The target is a DUF4440 domain-containing protein from Streptomyces: MCRPAPLEDAVTSDGESQVDTDREPDAVRAAVEGELRLMDPAVRSSRAEVVRLLDPEFTEVGASGRRHTYAEMIAELHDHPGSSVDGPVYEPSDITGVLLAPNLVHLTYETLFDGRRALRSSLWRKQDDHTGWRMYYHQGTPTS

The starting binder is a nanobody (VHH): EVQLVESGGGLVQAGGSLRLSCVASGITNLGGWMAWYRQPPGNERDWVATIYEGYITYADSVKGRFTVSRDNAKNTLYLQMNSLEPEDTATYYCWDQARKIWGQGTLVTVSS

This is the structural model for those sequences.
Amino acid sequence: MCRPAPLEDAVTSDGESQVDTDREPDAVRAAVEGELRLMDPAVRSSRAEVVRLLDPEFTEVGASGRRHTYAEMIAELHDHPGSSVDGPVYEPSDITGVLLAPNLVHLTYETLFDGRRALRSSLWRKQDDHTGWRMYYHQGTPTS
Amino acid sequence: EVQLVESGGGLVQAGGSLRLSCVASGITNLGGWMAWYRQPPGNERDWVATIYEGYITYADSVKGRFTVSRDNAKNTLYLQMNSLEPEDTATYYCWDQARKIWGQGTLVTVSS
Repeated sequence: MCRPAPLEDAVTSDGESQVDTDREPDAVRAAVEGELRLMDPAVRSSRAEVVRLLDPEFTEVGASGRRHTYAEMIAELHDHPGSSVDGPVYEPSDITGVLLAPNLVHLTYETLFDGRRALRSSLWRKQDDHTGWRMYYHQGTPTS
Repeated sequence: EVQLVESGGGLVQAGGSLRLSCVASGITNLGGWMAWYRQPPGNERDWVATIYEGYITYADSVKGRFTVSRDNAKNTLYLQMNSLEPEDTATYYCWDQARKIWGQGTLVTVSS
């Protein structure tokens, strides 16, 4: 029988009000941080940021049922939903991550976007220690 | 009416530090997703940092120099800015993503 890894290494006793998640594996934290950046309008409209965060083999199925590839995401940056603070923006909740393998994290969460809710599933893959974590797959499912 | 009010801006010499505050009024708490943006004089608005719950991300240009924190009891978001450079000169805004509201801004001027 195996116990989950001990939580230790977390940021402790910093005396100041700072939001922290102190029991989360580093890999899962990195994937969640990347996911949140990809929902930020400024990042979603930045070629440099998107190239850093997407796996070259990236694919997705959006909540609308449409499929997108890495090349399509890069080519259409400014036309993507949520790429402007003046328009609708994603609001995530209930983000949960699981390290499925040393180089693979699975995230699940819910979003509210323009009055619509969707359940989200993403796979983040680490290609090597220098490249870091990149989104390999994303799928949105409307909730009704 | 809900407002976000930034403060703590001012004139500082390069290498110095400032701490900005963003206080919500008319509501009891900040949203779960908050961000700092800045607008240099005569330029477009740039993203600085985002905080969602316990997750914080930074623009490459400020990583290692700026730190975001929040105090839910005081309904306040902070931006600690260290090792300031002239290119950090801008009006700094906080943003509540869920409510889609901007603060009024606080001017930071970094002199060489």

The site combines a helical stretch of the target, including Arg29, Val32, Glu33, Leu36 and Arg37, with a loop and strand running from Val85 to Ile95. The target's acidic Glu24 and Asp40 sit in loops. Residues are numbered sequentially along each chain, without an antibody numbering scheme. All structures and binding outcomes here are computed, not measured.

## Candidate 1: W33H+G54F

The binder's Trp33, in CDR1, rests against target Leu36, Met39, Asp40 and Pro92, while Gly54 in CDR2 grazes target Arg29. Per the model, W33H+G54F probably impairs recognition of the target severely, so the start remains the running best. No reliable pose emerges. Histidine may be too small to replace the indole ring, though either substitution could be responsible.

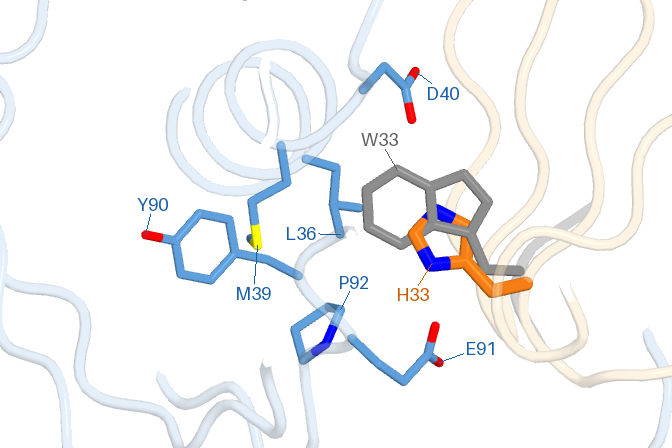
W33H beside target Leu36, Met39, Asp40 and Pro92, with the old side chain gray, the new one orange and target residues blue. Only one of the repeated predictions is pictured each time, with dashes for its possible hydrogen bonds; only those that persist from model to model count as bonds in the text.

## Candidate 2: W33M+E53D+G54D

Methionine replaces the same tryptophan, and aspartates replace Gly54 and Glu53, a CDR2 residue with no steady target contact. The binder likely ranks far below the running best. The complex cannot be placed with confidence. Losing the flat ring may hurt, as may restricting the backbone at Gly54.

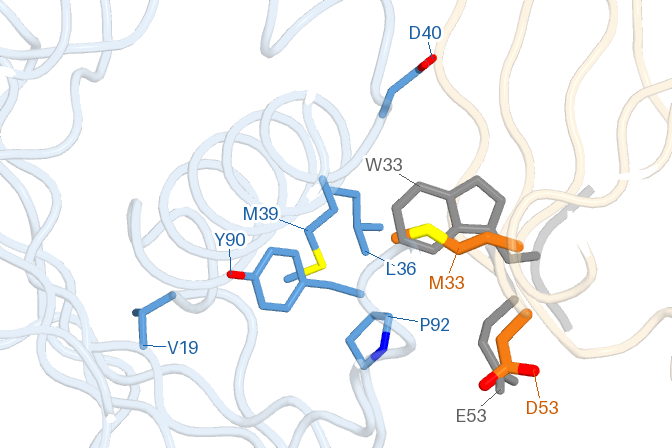
W33M and E53D, with target Leu36, Met39, Asp40 and Pro92.

## Candidate 3: I51W+Y55V

In CDR2, Ile51 has no lasting target contact, whereas Tyr55 hydrogen-bonds to target Glu24 and lies against Arg29, Val32, Glu33 and Leu36. With I51W+Y55V, predicted affinity falls sharply, and neither is kept. The pose is uncertain, but valine lacks tyrosine's reach and hydroxyl, and a bulky Trp51 could distort the loop.

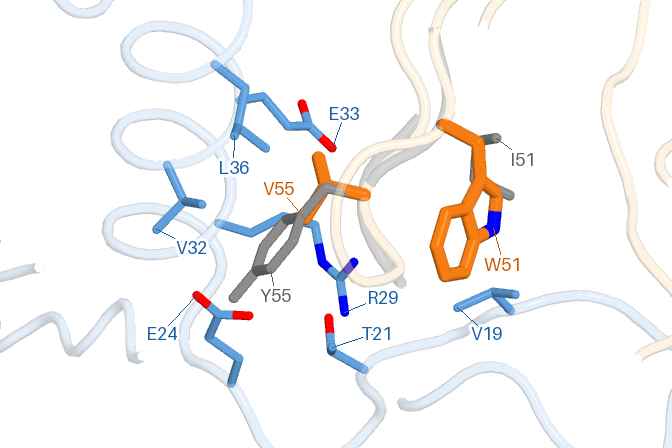
I51W+Y55V laid onto the earlier pose, with target Glu24, Arg29, Val32 and Leu36.

## Candidate 4: G32R+Y52F+K100R

Gly32 in CDR1 has no steady partner. Tyr52 in CDR2 contacts target Leu36, Pro92 and Ile95 and hydrogen-bonds to the Pro92 backbone, while Lys100 in CDR3 bonds to the backbone of target Gly87. Per the model, the trio probably enhances recognition, and it becomes the running best.

In a shifted pose, Arg100 bonds to the backbone of target Val85, Asp86 and Gly87, and Arg32 brushes target Pro92 and Ser93. Phe52 keeps the packing without the hydrogen bond, and binder Trp95 meets target Val85. Arginine's multiple donors plausibly suit the loop's carbonyls, but no substitution is tested alone.

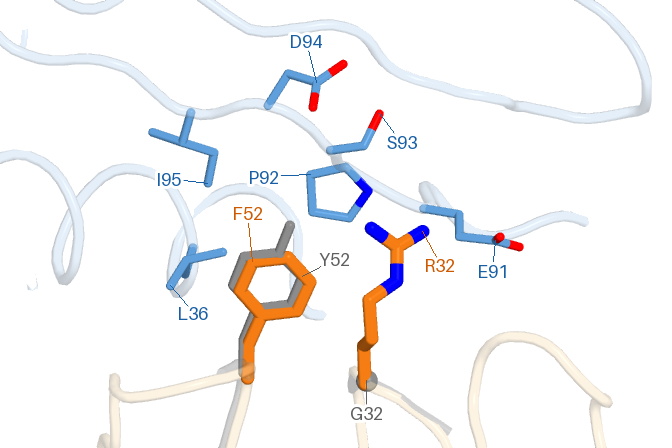
Y52F and G32R, with target Leu36, Pro92, Ser93 and Ile95.

## Candidate 5: T57I

Thr57 in CDR2 lies against target Glu33 and Arg37. With T57I, the binder likely ranks above the running best, and the substitution is carried forward. The pose adjusts: Ile57 also reaches target Leu36, and the backbone of binder Gly54 hydrogen-bonds to target Arg29. A larger nonpolar side chain probably fits better against the leucine and the aliphatic stems of its charged neighbors.

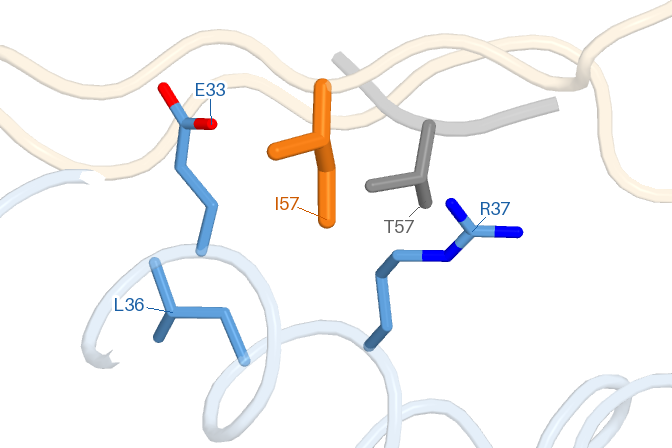
T57I, with target Glu33, Leu36 and Arg37.

## Candidate 6: F52G

The binder's Phe52 covers target Leu36, Pro92 and Ile95. With F52G, predicted affinity drops steeply, so Phe52 stays. No dependable pose results. Glycine presumably leaves this hydrophobic patch uncovered and may also loosen CDR2.

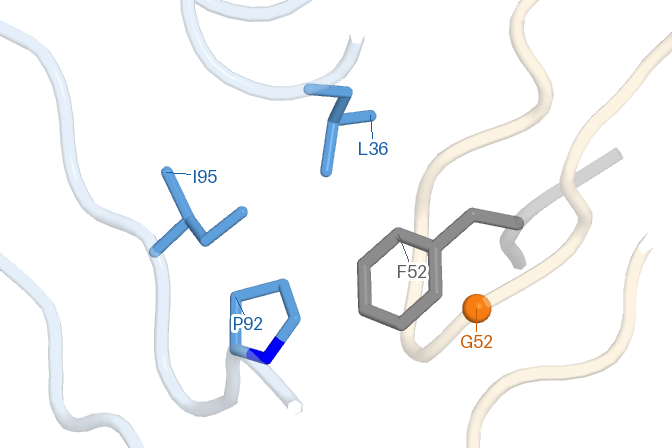
F52G, with target Leu36, Pro92 and Ile95.

## Candidate 7: F52L+Y55P+A98L

Besides Phe52 on that patch, this candidate changes Tyr55, which engages target Glu24 and the helix, and Ala98 in CDR3, which touches target Glu91. Per the model, the combination probably impairs recognition greatly, and it is dropped. Without a trustworthy pose the cause is unclear, though two aromatic rings are lost and proline constrains the backbone.

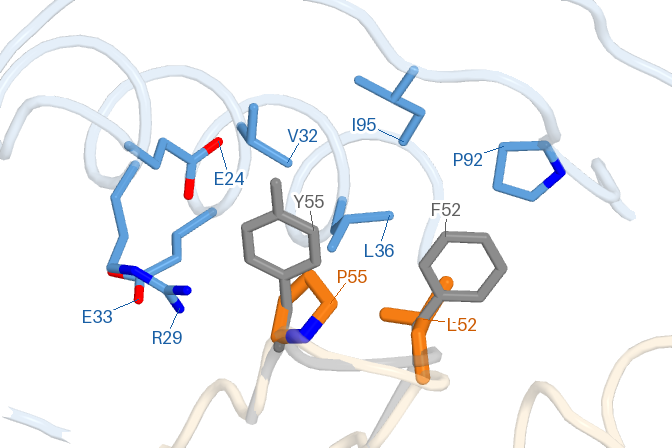
Y55P and F52L laid onto the earlier pose, with target Glu24, Val32, Leu36 and Pro92.

## Candidate 8: W33G+Q97V

Trp33 still contacts target Leu36, Met39, Asp40 and Pro92. Gln97 in CDR3 touches target Val89 and hydrogen-bonds to the Tyr90 backbone. With W33G+Q97V, the binder likely ranks far below the running best. The model settles on no clear arrangement. Removing the indole could leave a large gap, although valine's share is unknown.

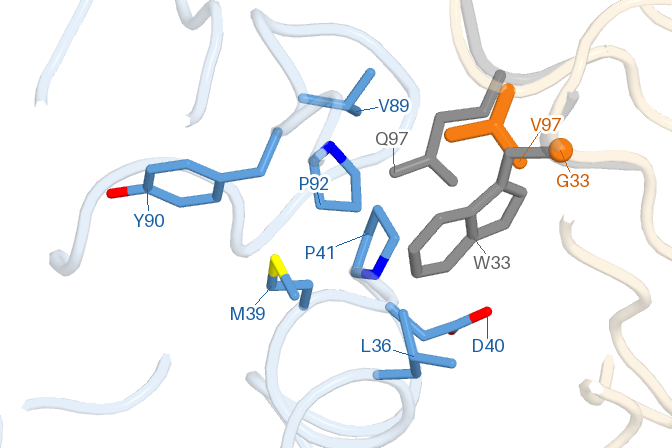
W33G+Q97V laid onto the earlier pose, with target Met39, Asp40, Val89 and Tyr90.

## Candidate 9: W33N

Here the binder's Trp33, lying between the target's helix and Pro92, changes alone. With W33N, predicted affinity falls a long way, and tryptophan is retained. No convincing pose remains. This isolates position 33 and suggests that a small polar amide cannot replace a broad ring bridging both sides of the site.

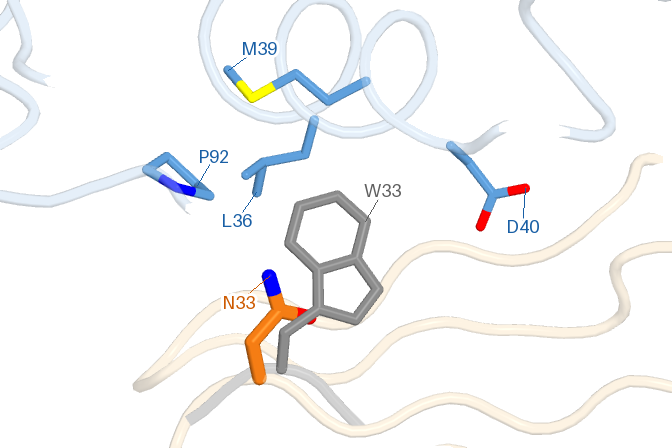
W33N, with target Leu36, Met39, Asp40 and Pro92.

## Candidate 10: I56L+Q97I

Ile56 in CDR2 only skims target Glu33, while Gln97 engages target Val89 and Tyr90. Per the model, I56L+Q97I probably enhances recognition, and both are carried forward.

Leu56 remains peripheral, and Ile97 now rests on target Asp40. As the pose shifts, binder Arg32 gains a salt bridge to target Glu91 and a hydrogen bond to the Pro92 backbone. Trp33 trades target Leu36 for Val89, and framework Trp47 loses its packing against target Asp40 and Val43. The gain may come from this overall reseating.

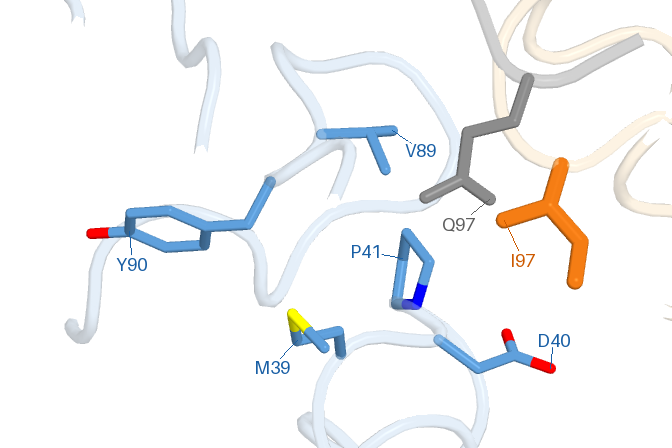
Q97I, with target Asp40, Val89 and Tyr90.

## Candidate 11: F52Y

The binder's Phe52 now touches target Leu36 and Pro92. With F52Y, which restores the starting residue, predicted affinity rises, giving a new running best. Tyr52 regains target Ile95 and the hydrogen bond to the Pro92 backbone. The hydroxyl probably anchors the ring, suggesting that candidate 4 advanced despite losing it.

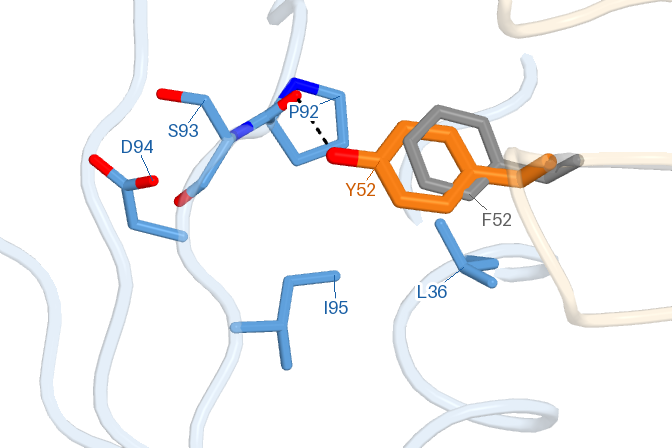
F52Y, with target Leu36, Pro92 and Ile95.

## Candidate 12: Y55M

The binder's Tyr55 hydrogen-bonds to target Glu24 and lies along Arg29, Val32 and Leu36. With Y55M, the binder likely ranks below the running best. Met55 keeps only target Arg29 and Val32. Its flexible chain apparently supplies some of the packing but cannot replace the hydroxyl.

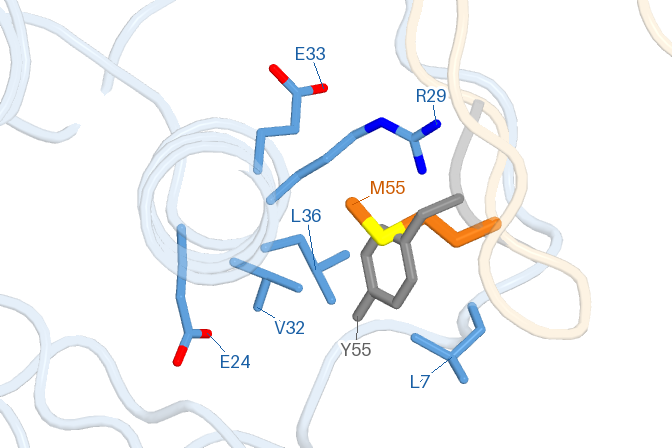
Y55M, with target Glu24, Arg29, Val32 and Leu36.

## Candidate 13: R32Q+W33R+Y52I

Arg32 pairs with target Glu91, Trp33 contacts target Met39, Val89, Glu91 and Pro92, and Tyr52 holds the patch around target Pro92. Per the model, replacing all three probably damages recognition severely, so none is kept. No pose is credible. Losing a salt bridge and two rings together plausibly undoes the grip on the strand.

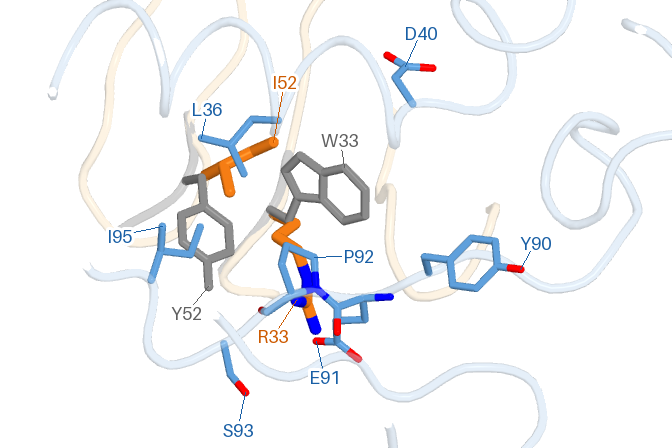
W33R and Y52I laid onto the earlier pose, with target Leu36, Glu91, Pro92 and Ile95.

## Candidate 14: T50F

Thr50 in CDR2, initially hydrogen-bonded to target Asp40, now just grazes target Arg37. With T50F, the binder likely ranks far below the running best. Phe50 reaches target Leu36, but the pose moves: binder Trp95 loses target Pro41 and Val85, and Ala98 loses target Glu91. The ring may act as a wedge, gaining local contact while displacing CDR3.

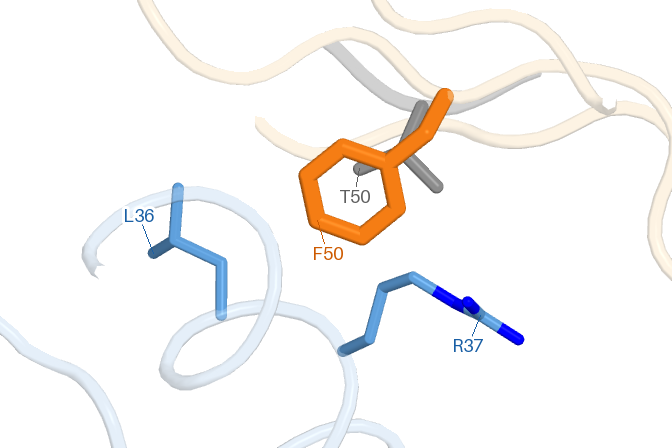
T50F, with target Leu36 and Arg37.

## Candidate 15: Y52F+Y55W+I57M

The two binder tyrosines hydrogen-bond to target Pro92 and Glu24, respectively, and Ile57 touches target Glu33 and Leu36. With these substitutions, predicted affinity falls, and the running best stands.

Phe52 and Met57 preserve their packing, while Trp55 gains target Thr21 and loses Leu36. Both tyrosine hydrogen bonds disappear, as does binder Arg32's salt bridge. New contacts in the shifted pose, including a bond from Trp95 to target Asp40, apparently do not compensate.

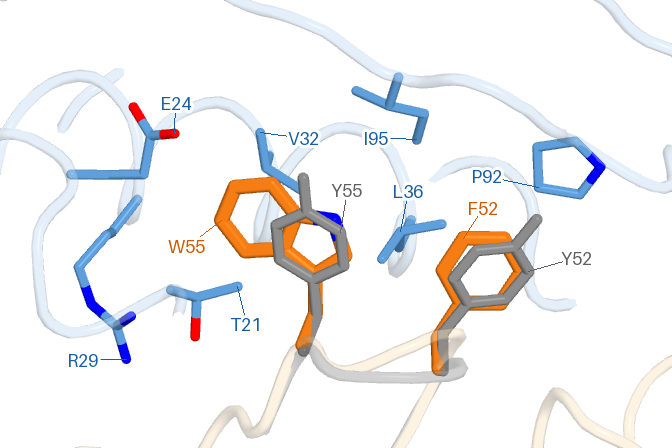
Y55W and Y52F, with the old binder laid onto the new pose, beside target Thr21, Glu24, Leu36 and Pro92.

## Candidate 16: Y55H

Histidine replaces the binder's Tyr55, which spans target Glu24 and the helix. Per the model, Y55H probably impairs recognition, so tyrosine stays. His55 touches target Val32 and Leu36 but loses Glu24 and Arg29. The smaller ring seems too short to reach the carboxylate.

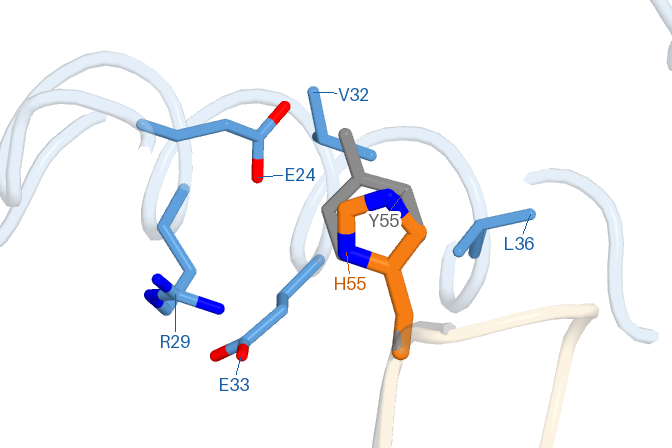
Y55H, with target Glu24, Arg29, Val32 and Leu36.

## Candidate 17: Y55D

The same tyrosine, bonded to target Glu24, becomes aspartate. The binder likely ranks far below the running best. Asp55 makes no stable contact, and the pose shifts, costing Trp95 and Arg100 their packing against target Val85 and Gly87, respectively. A short carboxylate probably suits neither the hydrophobic surface nor the target's nearby Glu24 and Glu33.

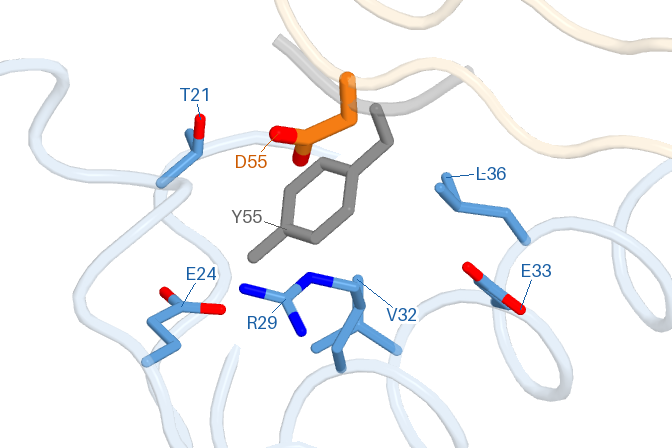
Y55D, with target Glu24, Val32, Glu33 and Leu36.

## Candidate 18: W95L+I97Y

In CDR3, Trp95 lies against target Asp40, Pro41 and Val85, while Ile97 lightly touches target Asp40, Pro41 and Val89. With W95L+I97Y, predicted affinity rises, and both are kept.

Leu95 has no steady contact, but Tyr97 presses against target Asp40 and hydrogen-bonds to it. In the adjusted pose, Ile57 regains target Arg37 and framework Tyr37 loses target Ala42. The new bond may outweigh the lost packing, and leucine may make room for tyrosine, but their effects cannot be separated.

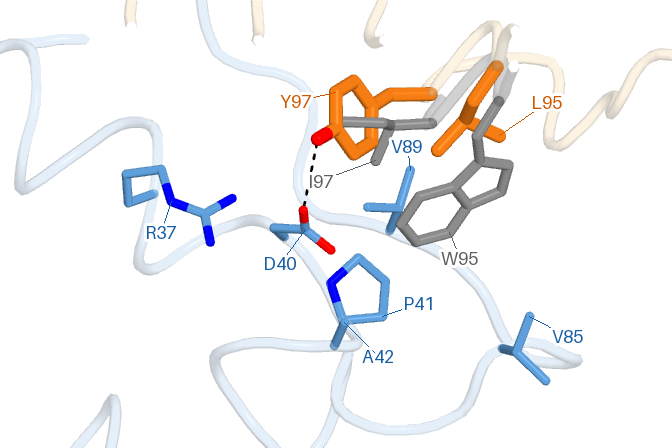
W95L+I97Y, with target Asp40, Pro41, Val85 and Val89.

## What the target asks of a binder

Candidate 18 is the overall best and is predicted to bind far better than the start. It carries G32R+I56L+T57I+W95L+Q97Y+K100R, and its interface is modelled with confidence.

Its sequence is: EVQLVESGGGLVQAGGSLRLSCVASGITNLGRWMAWYRQPPGNERDWVATIYEGYLIYADSVKGRFTVSRDNAKNTLYLQMNSLEPEDTATYYCLDYARRIWGQGTLVTVSS

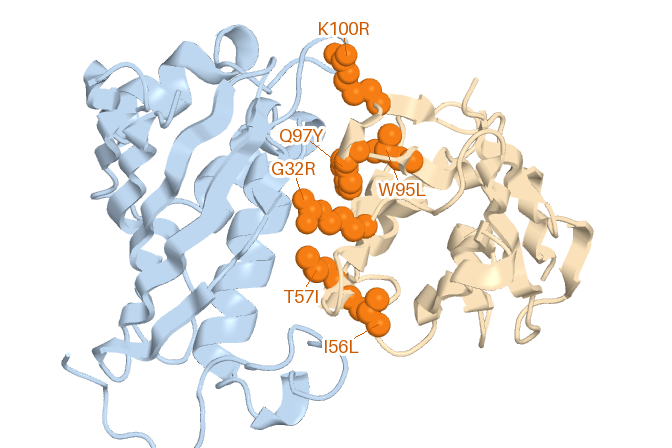
The whole final complex, with the target pale blue, the binder pale orange and side chains that differ from the start as orange spheres.

The predictions favor an aromatic core of binder Trp33, Tyr52 and Tyr55. Trp33 spans target Met39 and the stretch from Val89 to Pro92. Each tyrosine combines hydrophobic packing with a hydrogen bond, Tyr52 to the target's Pro92 backbone and Tyr55 to its Glu24. Beside them, the helix prefers isoleucine to threonine at binder position 57.

Around this core, the predictions favor hydrogen-bond donors facing acids and backbone carbonyls: Arg32 at target Glu91, Tyr37 and Tyr97 at target Asp40, and Arg100 at target Gly87. This evidence is less direct, since Tyr37 is never varied and the others arrive in combinations.

The computed outcomes argue against shrinking binder Trp33, removing the ring or hydroxyl of Tyr52, placing a bulky ring at position 50, or replacing Tyr55, especially with a short acidic side chain.